# Mutating a minibinder against Interference hedgehog

The surface this binder covers is a patch of strands and loops on a fibronectin type-III domain of Interference hedgehog, from Drosophila melanogaster. It is largely polar and rich in arginine and lysine. The binder is a helical miniprotein of 74 residues.

Target sequence: PPTPPNVTRLSDESVMLRWMVPRNDGLPIVIFKVQYRMVGKRKNWQTTNDNIPYGKPKWNSELGKSFTASVTDLKPQHTYRFRILAVYSNNDNKESNTSAKFYLQPG

Starting binder: SSTAEINRLSDLIDDAANLAELERARQKYLRARARAERNGMSDEQFRNFMQLAVELEQDRRQLEAKEAKRRAAQ

Structure prediction before any mutation:
Amino acid sequence: PPTPPNVTRLSDESVMLRWMVPRNDGLPIVIFKVQYRMVGKRKNWQTTNDNIPYGKPKWNSELGKSFTASVTDLKPQHTYRFRILAVYSNNDNKESNTSAKFYLQPG
Amino acid sequence: SSTAEINRLSDLIDDAANLAELERARQKYLRARARAERNGMSDEQFRNFMQLAVELEQDRRQLEAKEAKRRAAQ
């Protein structure tokens, strides 16, 4: 499965995510989807519209392949969690573990 | 799967608004941890459960501080 994403601030309404897929022999991953939630009561996970192709990694290394994506339209001064969903060729999905809590600092 | 279970527990912990709700999440965590121990934990599972334990304690301290502030303001 993919690693939990590392999260960095891009702006007061957006973040950059980075994650890796270690080398393995499993079924091929086709795409990733990004999921996020605001921390708090009555807050649900959302899935972004982006599909990140497995075939176009940001970096290749002996440890595995790494990928990036941005998430926009977030609210500053709120805390978020993120995770990556790997979609395999047989339409099975596997979630990463969630990221650490991330406080989106305002401007 | 074990990842999905960890993620659900994380959500329950994040959803807790007061100490009573957090204690209920902690009990579910303990039951899940006990099941994983009986079935044999991988190193990765162990680290994930330990991370949840850290988060439970941090959230407890935050909620206790919030409660003490509320009492002092009355």
């Amino acid at each position: 499965p993919p690693t939990p994403p590392n999260v960095t601030r891009l702006s007061d309404e957006s973040v950059m995510l980075r994650w890796m897929v270690p080398r393995n022999d499993g079924l091929p991953i086709v795409i990733f989807k990004v999921q996020y939630r605001m921390v708090g009561k009555r807050k649900n996970w959302q899935t972004t519209n982006d599909n990140i192709p497995y075939g176009k990694p940001k970096w290749n290394s002996e440890l595995g392949k790494s990928f990036t994506a941005s998430v926009t339209d977030l609210k500053p001064q709120h805390t978020y969690r993120f995770r990556i969903l790997a979609v395999y060729s047989n339409n099975d999905n596997k979630e990463s573990n969630t990221s650490a809590k991330f406080y989106l600092q305002p401007g | 799967s074990s990842t999905a279970e960890i993620n659900r527990l994380s959500d329950l912990i994040d959803d807790a608004a007061n100490l009573a709700e957090l204690e209920r999440a902690r009990q579910k965590y303990l039951r899940a941890r006990a099941r994983a121990e009986r079935n044999g934990m991988s190193d990765e599972q162990f680290r994930n459960f330990m991370q949840l334990a850290v988060e439970l304690e941090q959230d407890r301290r935050q909620l206790e501080a919030k409660e003490a502030k509320r009492r002092a303001a009355q």

The target's strands contribute Arg37, Arg81, Arg83 and Glu95 to the patch, and its loops add Val39, Gly40, Lys41, Trp45, Ser96, Asn97, Thr98 and Lys101. All structures and binding outcomes here are computed predictions, not measurements. Each variant is made from the current lead and compared with it. The first lead is the starting design, which the model cannot place reliably on the target.

## N7Y/D11I

N7Y/D11I is predicted to weaken binding to the target. Two small polar side chains on the binder's helix 1 give way to bulkier, more hydrophobic ones. Neither design has a dependable position on the target, so contacts cannot explain the loss.

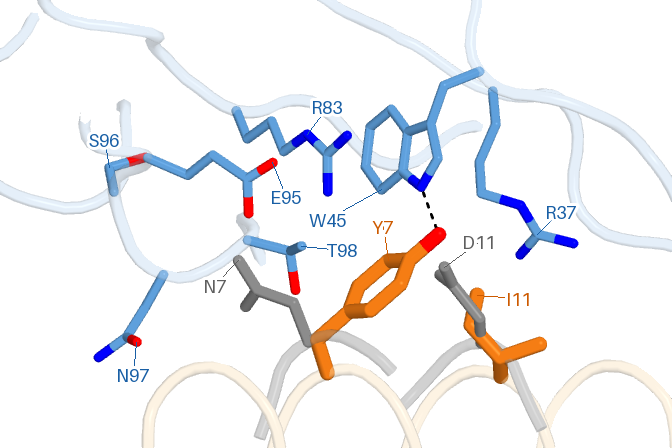
N7Y/D11I, with old side chains in gray, new ones in orange and target residues, including Arg37, Trp45, Glu95 and Thr98, in blue. In every panel, a dashed line is a polar contact in that particular model; some don't hold up in repeat predictions, and the text doesn't count them.

## E55L

For the E55L variant, predicted affinity falls relative to the current lead. Leucine removes a negative charge from helix 3. That could be unhelpful against a basic surface, though the docking is too uncertain to identify a lost partner.

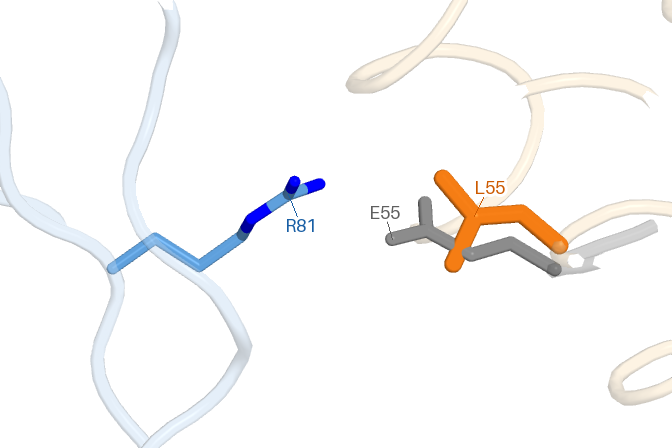
E55L with the target's Arg81.

## E21Q/D59S

With E21Q/D59S, modelled binding suffers. Acids on helices 2 and 3 both become neutral polar residues. The complex remains poorly defined, and the cost cannot be assigned to either mutation.

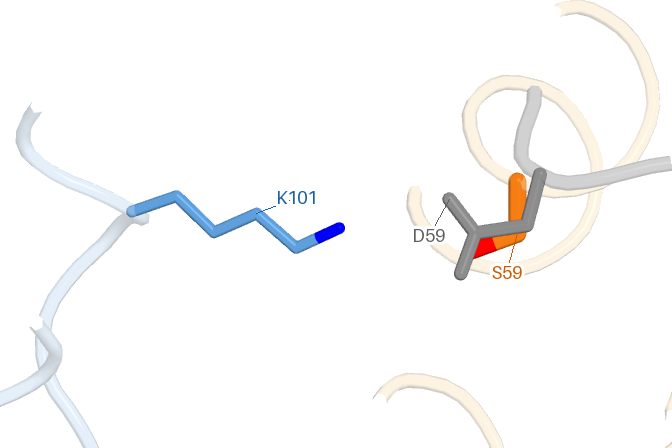
D59S with the target's Lys101.

## T3N/E55K

T3N/E55K weakens computed binding. It puts an amide near the start of helix 1 and reverses a charge on helix 3. A basic patch might repel the lysine, but there is no trustworthy geometry to confirm that or to clear the asparagine.

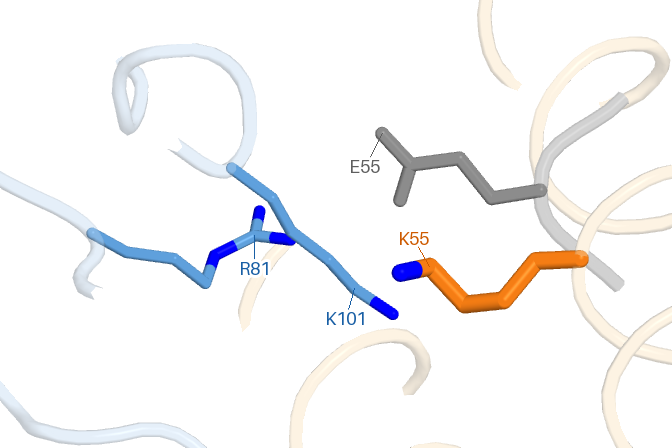
E55K with the target's Arg81 and Lys101.

## N7T

For N7T, expected affinity drops. Threonine keeps this helix 1 position polar but trades the amide for a shorter, β-branched side chain. The binder's placement is still unresolved, and the starting design remains the lead.

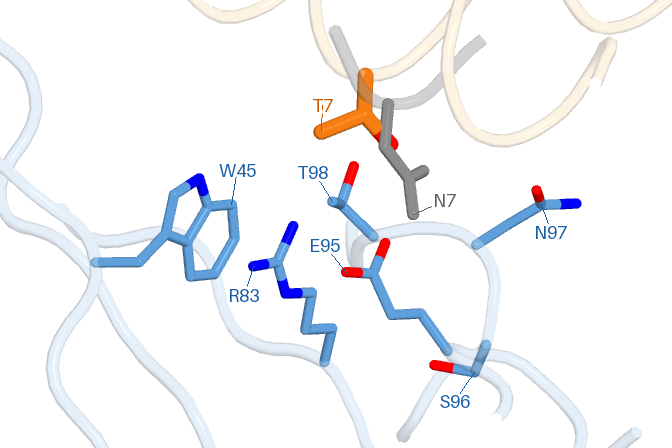
N7T with target residues Trp45, Arg83 and Glu95 through Thr98.

## S10L/F46Y

With S10L/F46Y, predicted binding improves greatly, and both mutations are carried forward. The binder now docks in a well-defined way. Its Leu10, on helix 1, rests against the target's Arg81 and Thr98, while Tyr46, on helix 3, makes no lasting contact.

Leucine can cover the aliphatic stem of an arginine and the methyl of a threonine as serine cannot. That makes it a plausible contributor, but the mutations arrive together, and the tyrosine could act through the binder's fold.

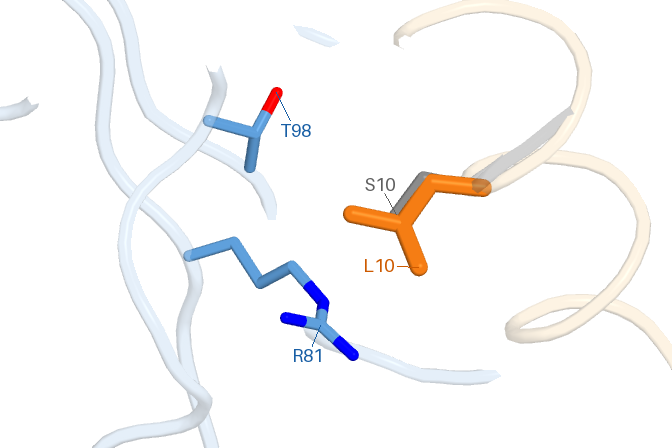
S10L with the target's Arg81 and Thr98.

## D15I/E55A

D15I/E55A is predicted to weaken binding severely. In the current lead, Asp15 on helix 1 forms a salt bridge with the target's Arg37, and Glu55 does the same with the target's Arg81. Neither replacement can pair with arginine, and the docking becomes unreliable again. Lost charge complementarity is a likely cause, with each mutation's share unknown.

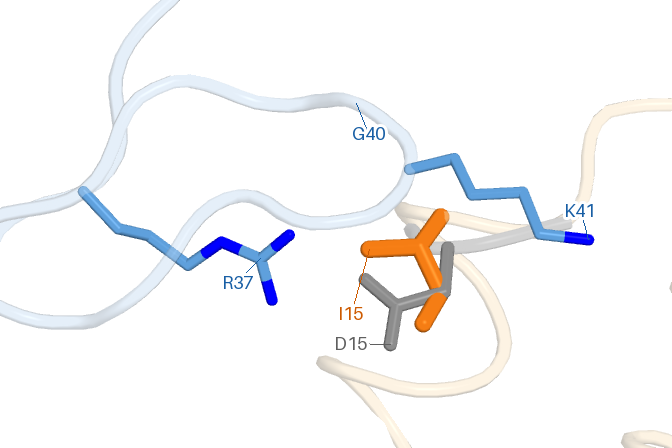
D15I laid onto the earlier design's pose, with the target's Arg37, Gly40 and Lys41.

## A17P

For A17P, computed affinity falls steeply. This residue lies in the loop after helix 1, and neither alanine nor proline keeps steady contact with the target. Yet the binder shifts, and its Glu21 loses a salt bridge to the target's Lys41. Proline restricts the backbone, so it probably acts indirectly, by changing how the helices are presented.

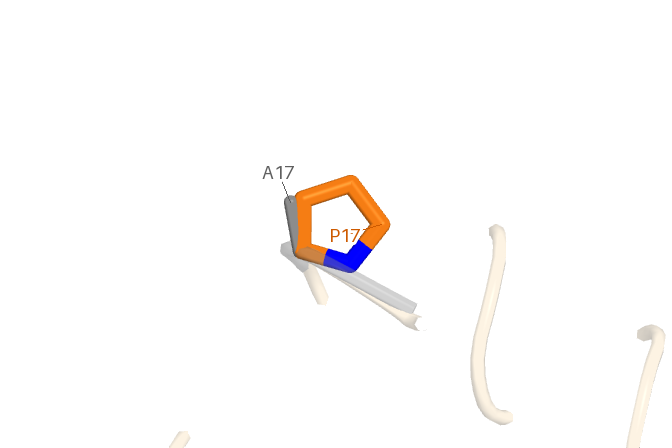
A17P, with the old binder laid onto the new pose and no target residue near enough to draw.

## N48H

With N48H, modelled binding is essentially unaffected, and the lead stays as it is. Asn48, on helix 3, hydrogen-bonds to the target's Asn97. Histidine keeps that bond and also lays its ring against the same residue. Either polar side chain seems to serve, and the added packing brings no evident gain.

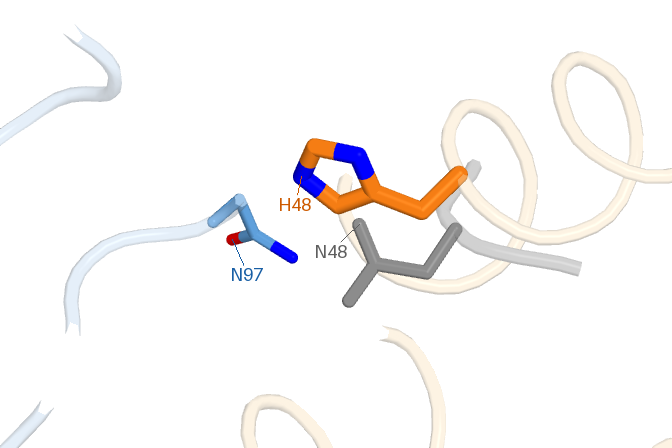
N48H with the target's Asn97.

## E55V

E55V greatly weakens predicted binding. Valine cannot make glutamate's salt bridge to the target's Arg81, and the binder no longer settles into a clear position. The cause could be the missing charge, a purely nonpolar group beside the arginine, or β-branching within a helix; this variant does not distinguish them.

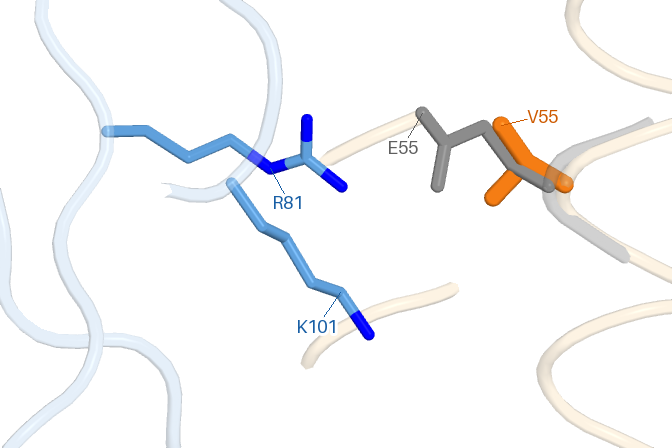
E55V laid onto the earlier design's pose, with the target's Arg81 and Lys101.

## L10Y

For L10Y, expected affinity drops sharply. Where leucine fits against the target's Arg81 and Thr98, tyrosine only grazes the target's Arg37, and the binder sits differently. The inference is that the long, rigid ring does not fit the space leucine occupies.

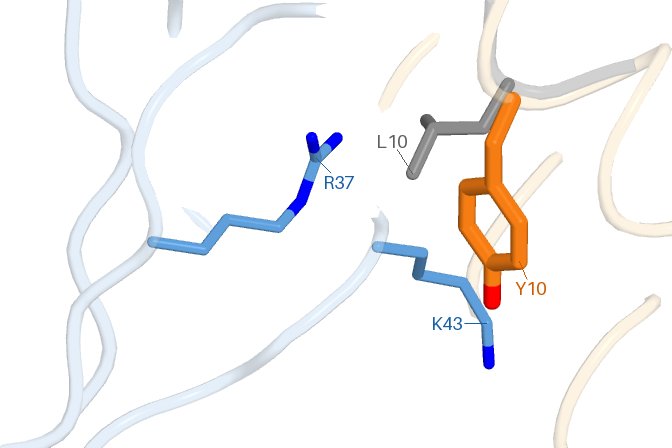
L10Y, with the old binder laid onto the new pose and the target's Arg37 and Lys43 shown.

## N7K/D15W

With N7K/D15W, computed binding suffers badly. The lead's Asn7 hydrogen-bonds to the target's Glu95 and Thr98, and to its backbone at Ser96 and Thr98. Lysine exchanges that network for packing and a salt bridge with Glu95. Tryptophan gives up Asp15's bridge to the target's Arg37, instead lying against the target's Arg42 and bonding to its backbone at Lys43.

Elsewhere, binder Asp14 gains a backbone hydrogen bond with target Gly40, while binder Thr3 and Glu21 lose their contacts with target Asn97 and Lys41, respectively. The new interactions apparently fail to repay the old, though neither mutation can be blamed alone.

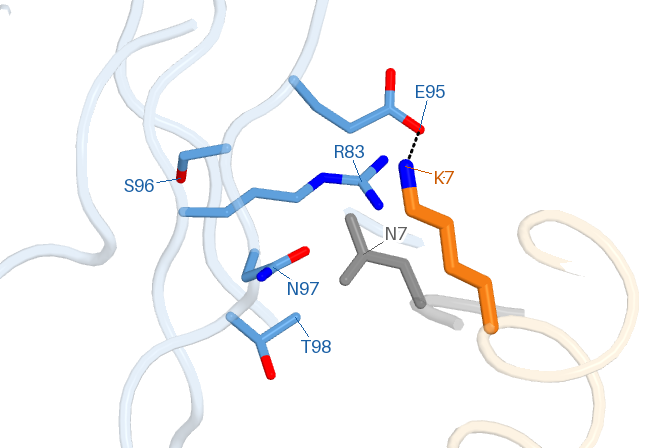
N7K with target residues Arg83 and Glu95 through Thr98.

## T3R

T3R leaves predicted binding about the same and is not kept. The binder's Thr3 leans on the target's Asn97. Arginine reaches further across the target, touching Pro1, Ser96 and Asn97 and hydrogen-bonding to the backbone of Glu95. The cost of ordering a long, flexible side chain may cancel the benefit.

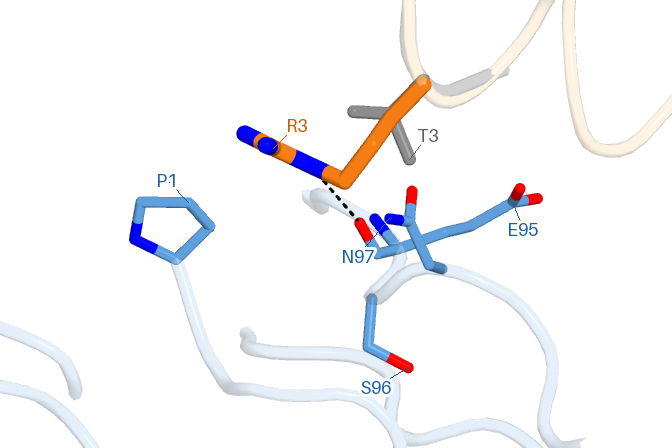
T3R with the target's Pro1, Glu95, Ser96 and Asn97.

## D11E

For D11E, modelled affinity falls far below that of the current lead. The binder's Asp11 forms a salt bridge with the target's Arg37, and both hydrogen-bonds to and nestles against the target's Trp45. With glutamate, no reliable complex emerges. Since the charge is the same, the likely problem is reach: an extra methylene may keep the carboxylate from satisfying both partners.

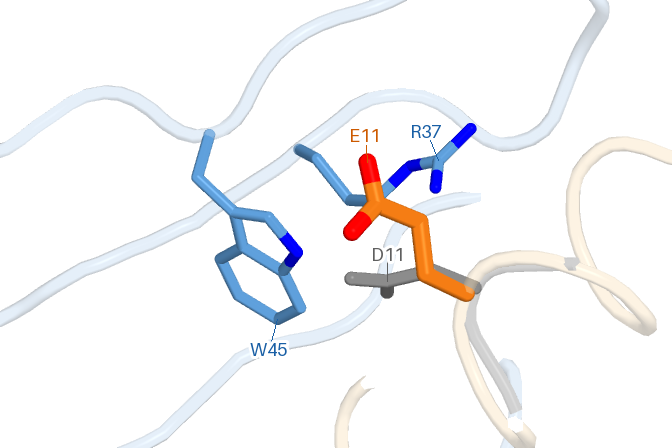
D11E laid onto the earlier design's pose, with the target's Arg37 and Trp45.

## L10G

With L10G, predicted binding suffers heavily. Glycine loses leucine's contact with the target's Arg81 and Thr98, and may also loosen helix 1. A new hydrogen bond from binder Asn7 to target Asn97 does not compensate. Together with L10Y, this suggests that position 10 needs a hydrophobic side chain of moderate size.

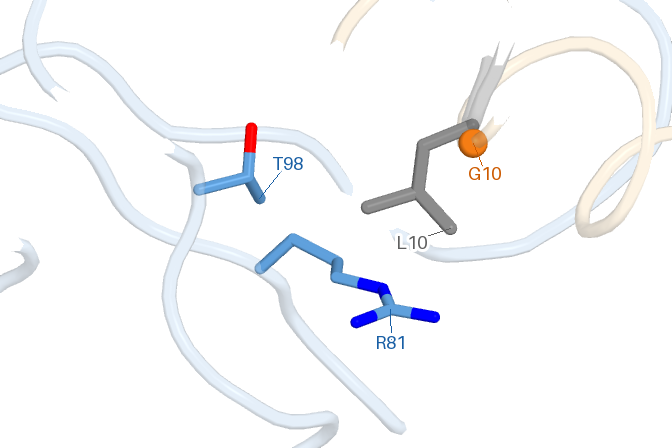
L10G with the target's Arg81 and Thr98.

## E55T

E55T leaves computed binding roughly unchanged, and the lead keeps glutamate. Threonine only brushes the target's Arg81, so the salt bridge from this position appears dispensable. Threonine is also β-branched and close to valine in size. Its hydroxyl may be what separates the two outcomes, by keeping a polar group near the arginine.

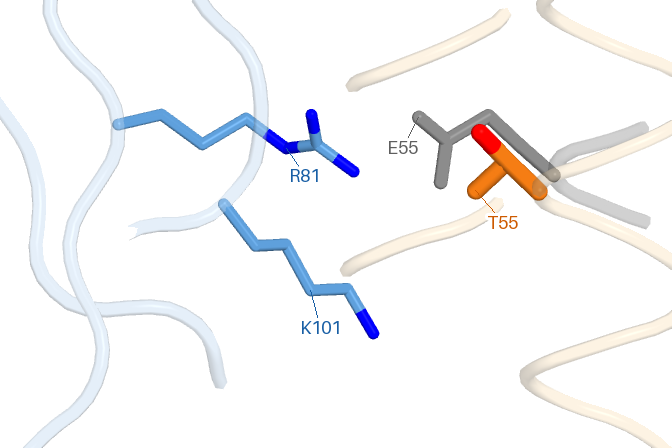
E55T with the target's Arg81 and Lys101.

## R8A/E55D

For R8A/E55D, expected affinity falls. On helix 1, Arg8 forms a salt bridge with the target's Glu95 while lying near the like charge of the target's Arg83. Alanine removes both interactions. Aspartate at binder position 55 keeps the charge but scarcely reaches the target's Arg81. Because threonine tolerates a similar loss, suspicion falls on R8A, although no variant isolates it.

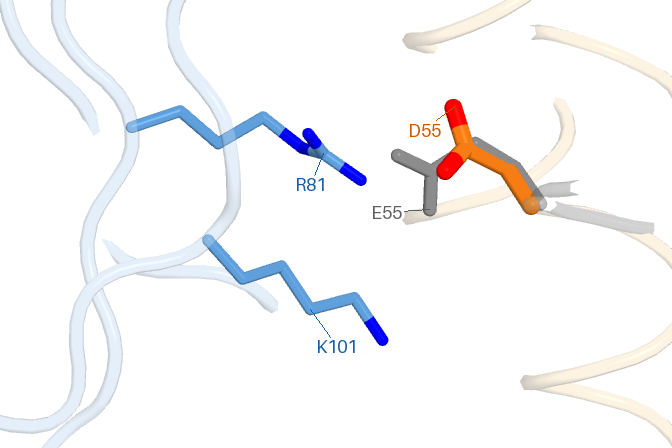
E55D with the target's Arg81 and Lys101.

## I6Y

With I6Y, predicted binding improves, and the variant becomes the current lead. Ile6, on helix 1, has no persistent contact with the target, whereas tyrosine lies against the target's Asn97. The binder's Thr3 also gains contact with the target's Glu95. An aromatic ring offers a flat face to an amide, and its longer reach probably helps seat this end of the helix.

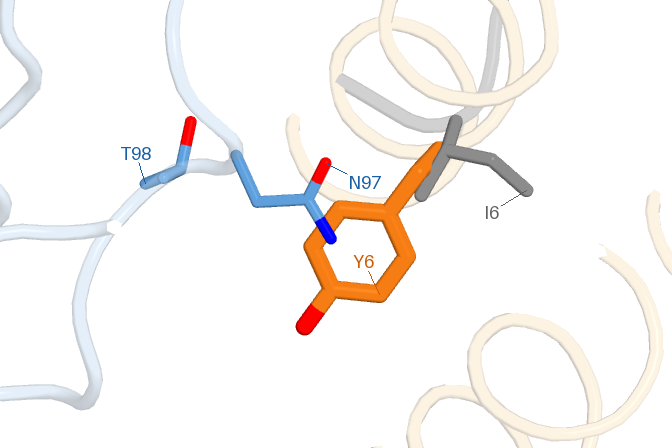
I6Y with the target's Asn97 and Thr98.

## V54P/D59Q

V54P/D59Q leaves modelled binding about level and is not carried forward. On helix 3, position 54 makes no steady target contact with either side chain, while glutamine reduces Asp59's salt bridge with the target's Lys101 to a glancing touch. The bridge from binder Glu21 to target Lys41 also disappears, so neither pairing seems essential. Proline usually disrupts a helix, and the contacts do not explain why it is tolerated here.

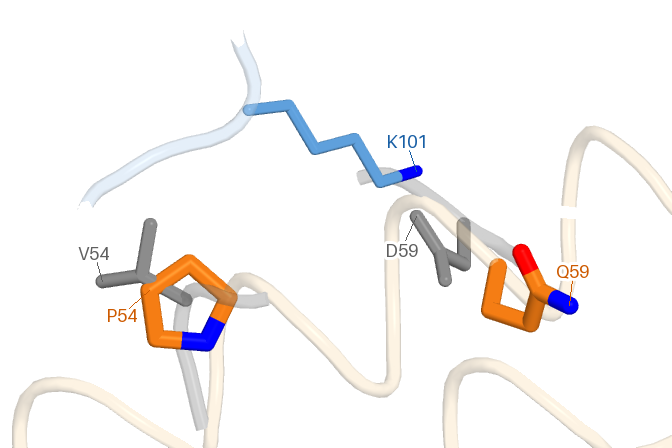
V54P/D59Q with the target's Lys101.

## The final design: I6Y/S10L/F46Y

The best design of the run carries I6Y, S10L and F46Y. It has a confidently modelled interface and is predicted to bind far better than the starting design.

Final binder: SSTAEYNRLLDLIDDAANLAELERARQKYLRARARAERNGMSDEQYRNFMQLAVELEQDRRQLEAKEAKRRAAQ

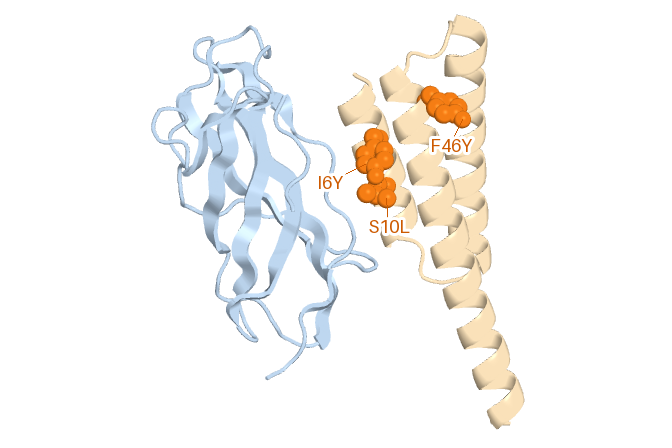
The whole final complex, with the target in pale blue, the binder in pale orange and the side chains from I6Y/S10L/F46Y as orange spheres.

## What this target wants from a binder

The predictions favor an interface carried mainly by helix 1. At binder position 10 they favor leucine, fitted against the target's Arg81 and Thr98, and at position 6 a tyrosine that reaches the target's Asn97. Position 7 is best left as asparagine, whose amide bonds to side chains and backbone along the target's stretch from Glu95 to Thr98.

Further along that helix, short acids meet the target's arginines. The clearest case is binder Asp11, which engages target Arg37 and Trp45. Binder Asp15 also pairs with Arg37, though it is never mutated alone. Binder Asp14 pairs with target Arg81 and touches target Val39, but its importance is untested.

The remaining contacts look more forgiving. Binder position 3 accepts threonine or arginine, position 48 asparagine or histidine, and position 55 glutamate or threonine. The salt bridges from binder Glu21 and Asp59 appear optional, at least in the final design.

The predictions argue against glycine or tyrosine at position 10, a longer acid at 11, a purely hydrophobic side chain at 55, and proline at 17 in the loop after helix 1. Extra contacts alone do not reliably raise predicted affinity, so new packing is best added where it leaves the polar network of helix 1 intact.